Client: How does the starting design sit on its target, a TenpIN family toxin from a type III toxin-antitoxin system of Thomasclavelia?

Target: MHDYEIKKLSEQFYKDYPHDQYQEILTKDGRSYDVVLFEIDYLADYYVCVPFRTEMKHNNGYKFKFSYRSRKYQSGLDFSQLVIVSKDDYIGESSTIDIDEYKEFEKQEDHIHKNLEKIYIWLC

Starting minibinder: MPDLRDIPIVFARDPETGDGPRLALLLPPDAAASFSRREMRAIARAAARRGLRVLWPAAVRGKLR

Folding the sequences together gives this model.
Amino acid sequence: MHDYEIKKLSEQFYKDYPHDQYQEILTKDGRSYDVVLFEIDYLADYYVCVPFRTEMKHNNGYKFKFSYRSRKYQSGLDFSQLVIVSKDDYIGESSTIDIDEYKEFEKQEDHIHKNLEKIYIWLC
Amino acid sequence: MPDLRDIPIVFARDPETGDGPRLALLLPPDAAASFSRREMRAIARAAARRGLRVLWPAAVRGKLR
């Protein structure tokens, strides 16, 4: 079973951490990105939010291989832009993504999750 | 002492050196705006002991010299 959700970061998150003060925070024309949200087993109150990108010009992430969009763009999940939050106030509404990307993600979820854990296992 | 659980963490490159990416505390702008340069350096050292960088809002980065 899946231990993930596809959502957006909330408006409250972007109010507290606006892009004009934090250029490192990913935004899309002033709108939030869709994210895959994982709960961390060791840190039950934390959520790891990984954004979907249309074009990743680097390899720190998972690039889709079988989606319609990946035929033209280097689309995927961008690990270099992840955010870790512990407040439910920063988790926004449910979102939808392209069905072919969802199906590919679903098949690769365990692999993606294990690679993500390598980044944040340091937190303890 | 700030509660680290309330502060988001991002995976980001060092904006000055380009090094990384590394996990960094994302300091809120209202808390960061009142710190002196000495206090900001002390916060950065405390975060580094835990393996974290501190990302300051752009408005206060000019205080880091």

Consultant: The structures and binding outcomes here are all computed predictions, not measurements. The binder's first strand pairs with the target backbone at Leu82 and Ile84. Binder Pro8 nestles among target Phe13, Tyr17, Val85 and Tyr90, while binder Phe11 and Leu23 meet target Ile119. Two binder loops reach the target stretch from Tyr17 to Ile25.

Client: What does Pro28Asp do to the binder?

Consultant: It ranks worse. The loop proline grazes target Tyr17 and Tyr22, and with aspartate the binder cannot be placed reliably. Losing a rigid ring and putting charge beside aromatics may both matter.

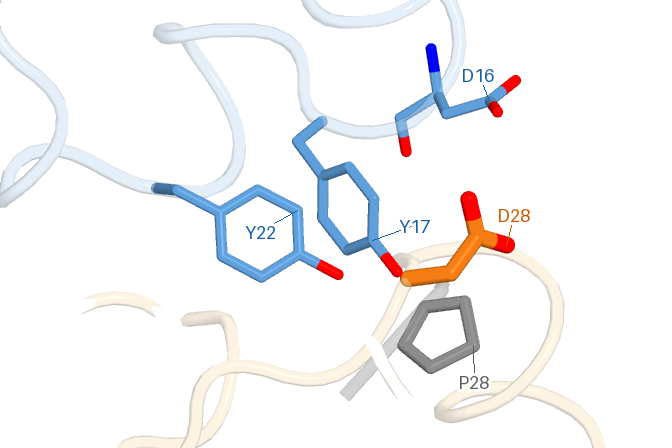
Pro28Asp overlaid on the earlier pose near target Asp16, Tyr17 and Tyr22, with the old side chain gray, the new orange and target residues blue. Each close-up shows one of several predicted models, with close polar atoms joined by dashes; only those that persist from model to model count as bonds in the text.

Client: And Arg61Lys?

Consultant: Computed binding is about unchanged. The loop arginine forms a salt bridge with target Glu24, whereas lysine finds no lasting partner, so that bridge seems dispensable.

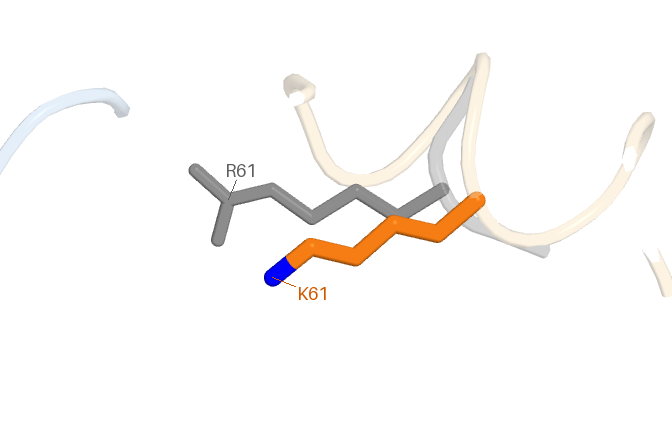
Arg61Lys, with the old binder overlaid on the new pose and no target residue near enough to draw.

Client: How does Leu52Val fare?

Consultant: It is a poorer predicted binder. This loop leucine brushes target Leu123, and the valine variant has no dependable pose. A shorter, beta-branched side chain may fit the loop badly.

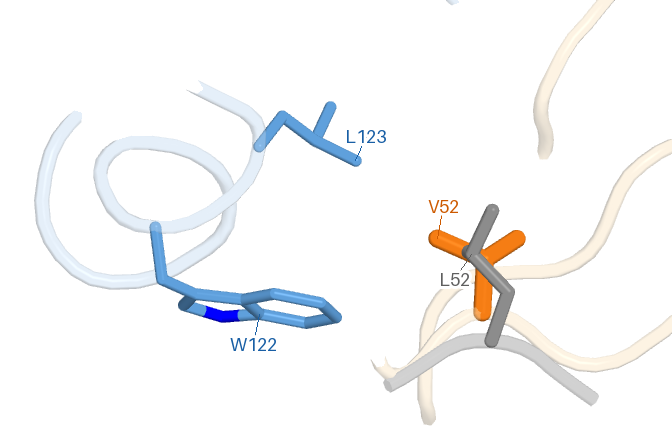
Leu52Val near target Trp122 and Leu123.

Client: What about Ile7Trp?

Consultant: Computed binding goes up, and this becomes the working design. The loop isoleucine has no consistent target contact, while tryptophan just reaches target Tyr17. Binder Leu23, Pro29 and Leu55 also gain contacts with target Trp122, Gln21 and Tyr22, respectively, so the large ring may help by settling the wider interface.

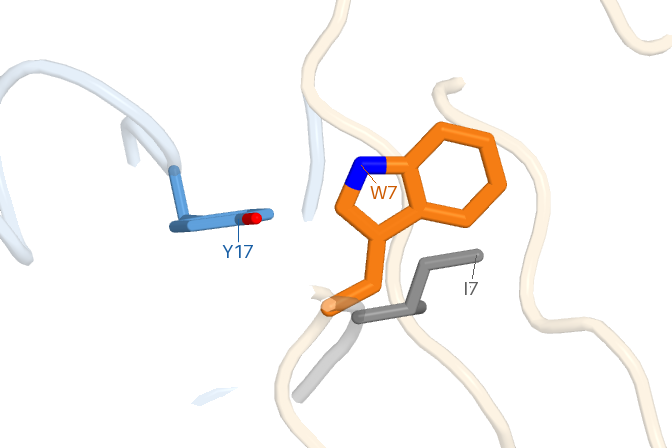
Ile7Trp beside target Tyr17.

Client: Suppose the next trial is Asp6Glu.

Consultant: It ranks about level and is not kept. In this loop, aspartate skims target Ser86 and Lys87, and the longer glutamate makes similarly faint contact with target Tyr46, Ser86 and Asp89.

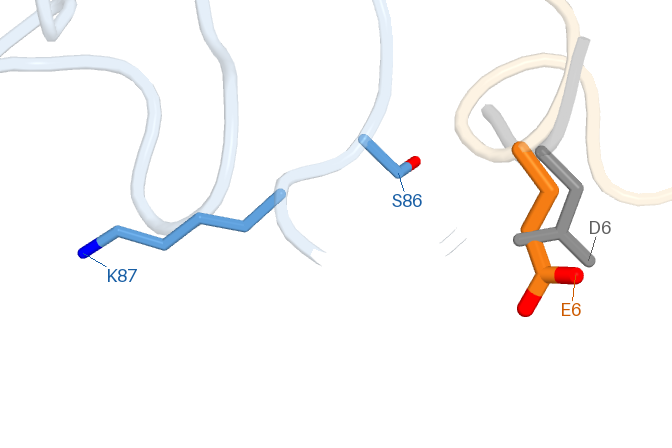
Asp6Glu near target Ser86 and Lys87.

Client: And Ala58Arg?

Consultant: The substitution is predicted to be tolerated, with no gain, so the working design stays. Both residues lie against target Gln21 and hydrogen-bond to it through the loop backbone, which needs no particular side chain.

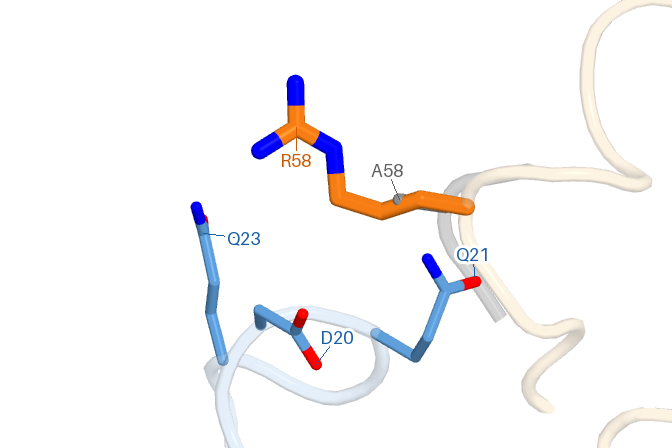
Ala58Arg near target Asp20, Gln21 and Gln23.

Client: What happens with Asp6Glu + Ala58Arg?

Consultant: The pair comes out ahead in the prediction and joins Trp7 in the working design. Binder Glu6 now rests against target Lys87 and forms a salt bridge with it, while binder Arg58 keeps the hold on target Gln21. Neither helps alone, and the contacts do not explain why they help together.

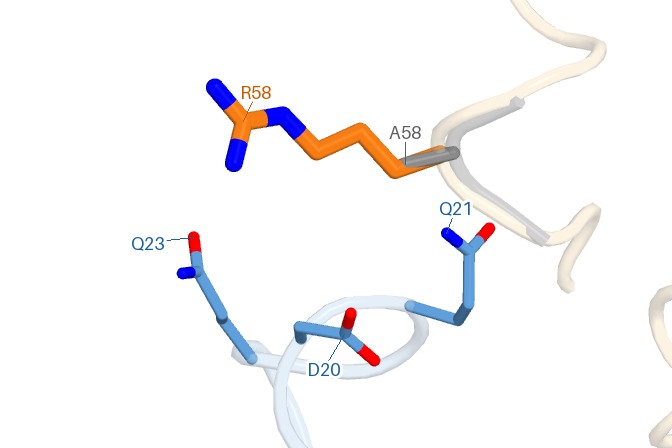
Ala58Arg in the paired variant, near target Asp20, Gln21 and Gln23.

Client: Then Glu6Tyr + Pro57Tyr?

Consultant: That ranks worse. Binder Tyr6 still meets target Lys87 but has no charge for a salt bridge. Binder Tyr57 touches target Gln21 and Tyr22 as proline does, though binder Pro28, Pro29 and Leu55 lose contacts in that region. The cost cannot be assigned to either substitution.

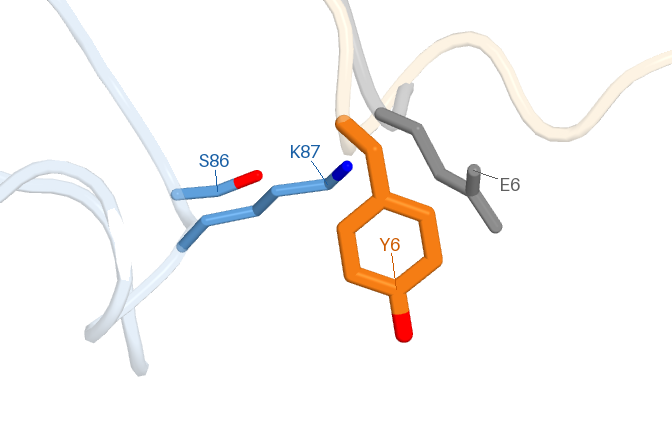
Glu6Tyr near target Ser86 and Lys87.

Client: What does Phe11Leu do?

Consultant: It makes little difference to predicted binding, so phenylalanine stays. From the first strand, leucine covers the same target Ser80, Leu82 and Ile119, suggesting that hydrophobic bulk suffices without an aromatic ring.

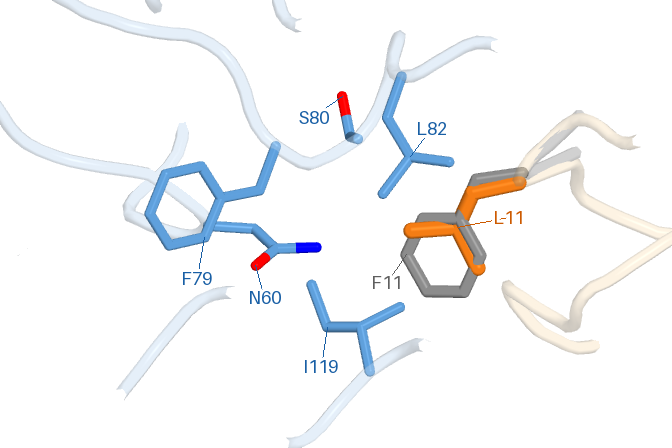
Phe11Leu among target Asn60, Phe79, Ser80, Leu82 and Ile119.

Client: How about Gly51Ala?

Consultant: It is predicted to be severely damaging. The glycine has no regular target partner, yet with alanine the binder's placement becomes uncertain. The loop may need a backbone shape that glycine adopts easily, or lack room for a methyl group.

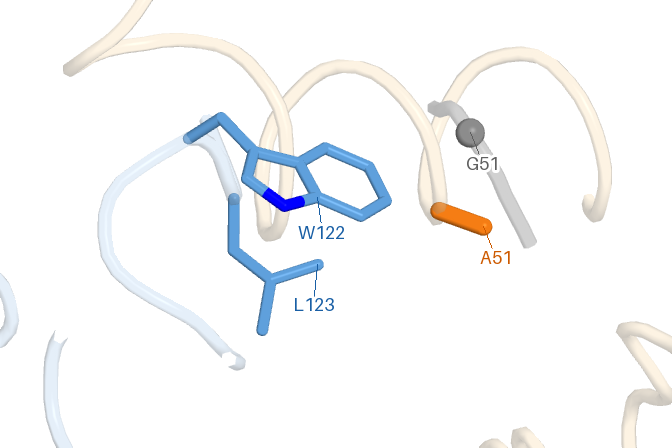
Gly51Ala overlaid on the earlier pose, near target Trp122 and Leu123.

Client: And Leu52Arg?

Consultant: Computed binding drops sharply. Leucine sits against target Leu123 in the working design, and arginine loses that contact. Binder Arg5 and Glu6 also let go of target Ser86 and Lys87. Taken with the valine trial, this suggests that both leucine's shape and its hydrophobicity matter.

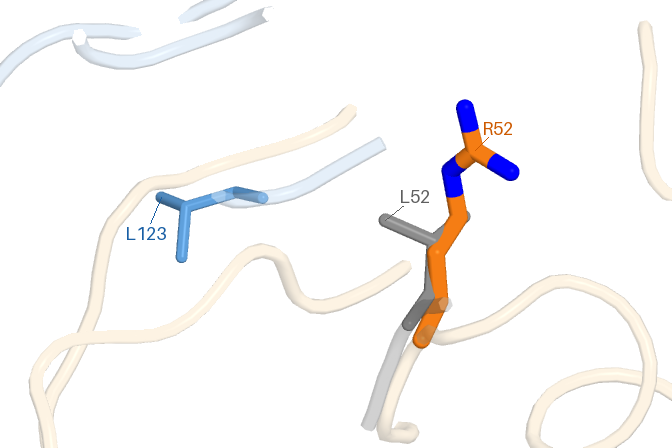
Leu52Arg near target Leu123.

Client: Where does Val10Leu land?

Consultant: It ranks about the same and is not carried forward. The longer strand residue keeps target Val83 and adds target Glu24 and Ile25. Losses elsewhere, including binder Leu23's contact with target Tyr120, may offset that.

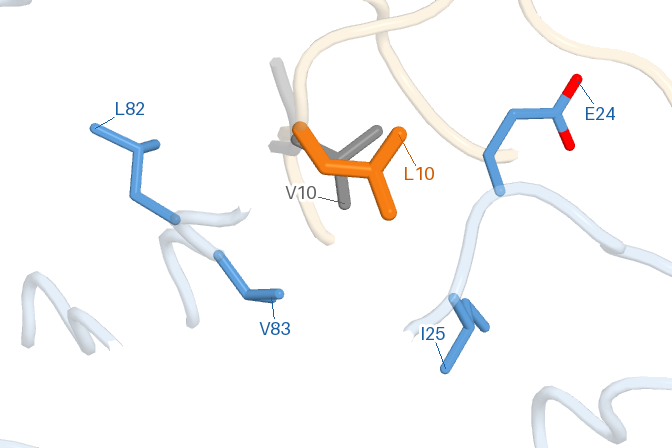
Val10Leu among target Glu24, Ile25, Leu82 and Val83.

Client: What about Pro29Gly?

Consultant: It comes out behind in the prediction. Proline, in the binder's first helix, presses against target Gln21 and Tyr22, while glycine offers only a backbone hydrogen bond to that tyrosine. The ring probably supplies both contact surface and stiffness.

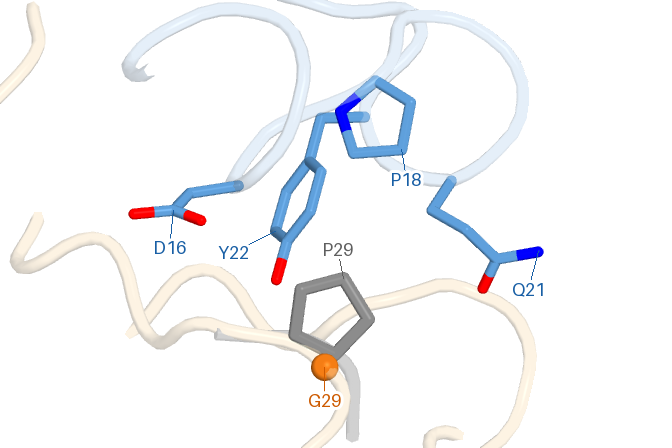
Pro29Gly near target Asp16, Pro18, Gln21 and Tyr22.

Client: And Leu55Asn?

Consultant: Computed binding holds roughly steady, and leucine stays. It lies against target Tyr22 and Glu24, whereas asparagine hydrogen-bonds to the glutamate and, through its backbone, to the tyrosine. Polar contacts can apparently replace packing at this loop position.

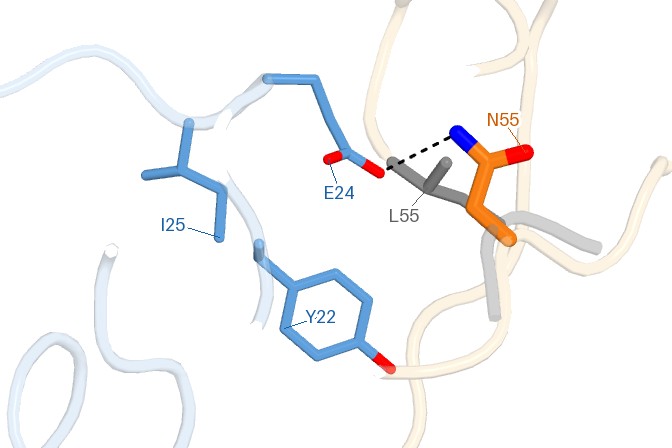
Leu55Asn near target Tyr22, Glu24 and Ile25.

Client: How does Leu27Pro do?

Consultant: It is a better predicted binder and becomes the working design. The backbone hydrogen bond to target Tyr22 persists, while binder Leu26 gains one to target Tyr17 and binder Pro29 gains contact with that ring. Proline may stiffen the loop in a suitable shape. The gain comes despite binder Glu6 losing its salt bridge.

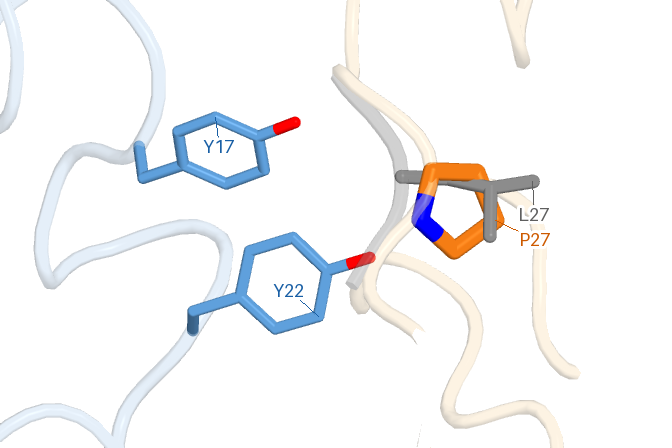
Leu27Pro beside target Tyr17 and Tyr22.

Client: And Gly51Leu?

Consultant: It ranks far worse. Glycine here lightly touches target Trp122, but with leucine the binder shifts and this position grazes target Tyr46 instead. Binder Pro8 and Leu23 lose target Tyr90 and Tyr120, respectively. As with alanine, a side chain seems to disturb the loop.

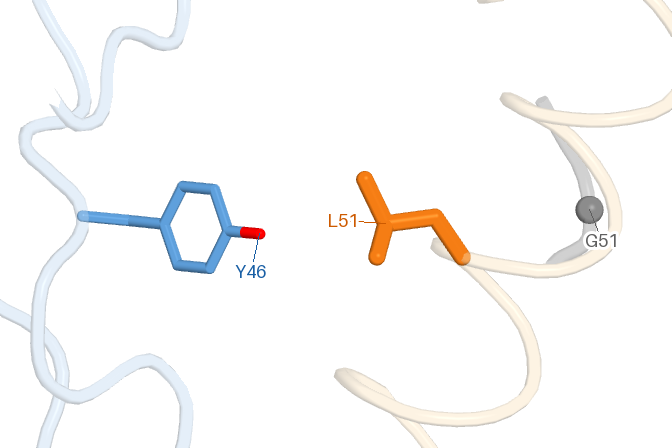
Gly51Leu near target Tyr46, with the old binder overlaid on the new pose.

Client: Which design is best overall?

Consultant: The one carrying Asp6Glu + Ile7Trp + Leu27Pro + Ala58Arg. It ranks far better than the start, and its interface is predicted with confidence.

Final design: MPDLREWPIVFARDPETGDGPRLALLPPPDAAASFSRREMRAIARAAARRGLRVLWPRAVRGKLR

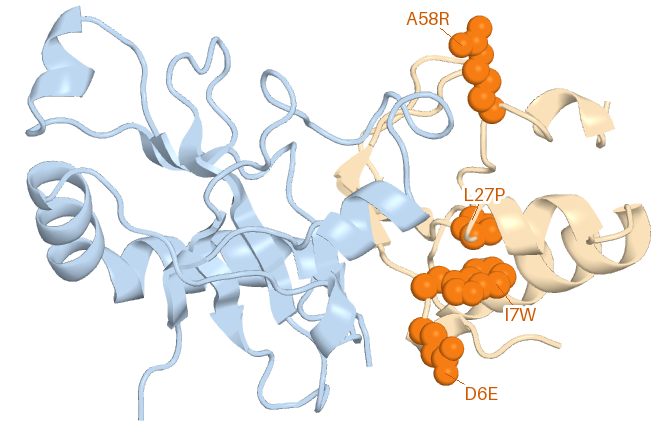
The final complex, with the target pale blue, the binder pale orange and side chains that differ from the start as orange spheres.

Client: So what does this target want from a binder?

Consultant: The predictions favor a strand paired with target Ile84 and flanked by hydrophobic side chains: binder Pro8 in the aromatic pocket, valine or leucine at 10, phenylalanine or leucine at 11, and Leu23 against target Ile119, Tyr120, Trp122 and Leu123. Of these, Pro8 and Leu23 are never varied, so their role is inferred from contacts.

Around target Tyr17, Gln21 and Tyr22, they favor binder Trp7, prolines at 27 through 29, and backbone hydrogen bonds from binder residues 26, 27, 58 and 59. Binder Glu6 and Arg58 help as a pair, although individual salt bridges appear expendable, and position 55 accepts leucine or asparagine.

They argue against aspartate at binder position 28, glycine at 29, and tyrosines at 6 and 57 together. Above all, they favor keeping binder Gly51 and Leu52, where every replacement tried lowers predicted binding despite their modest contact with the target.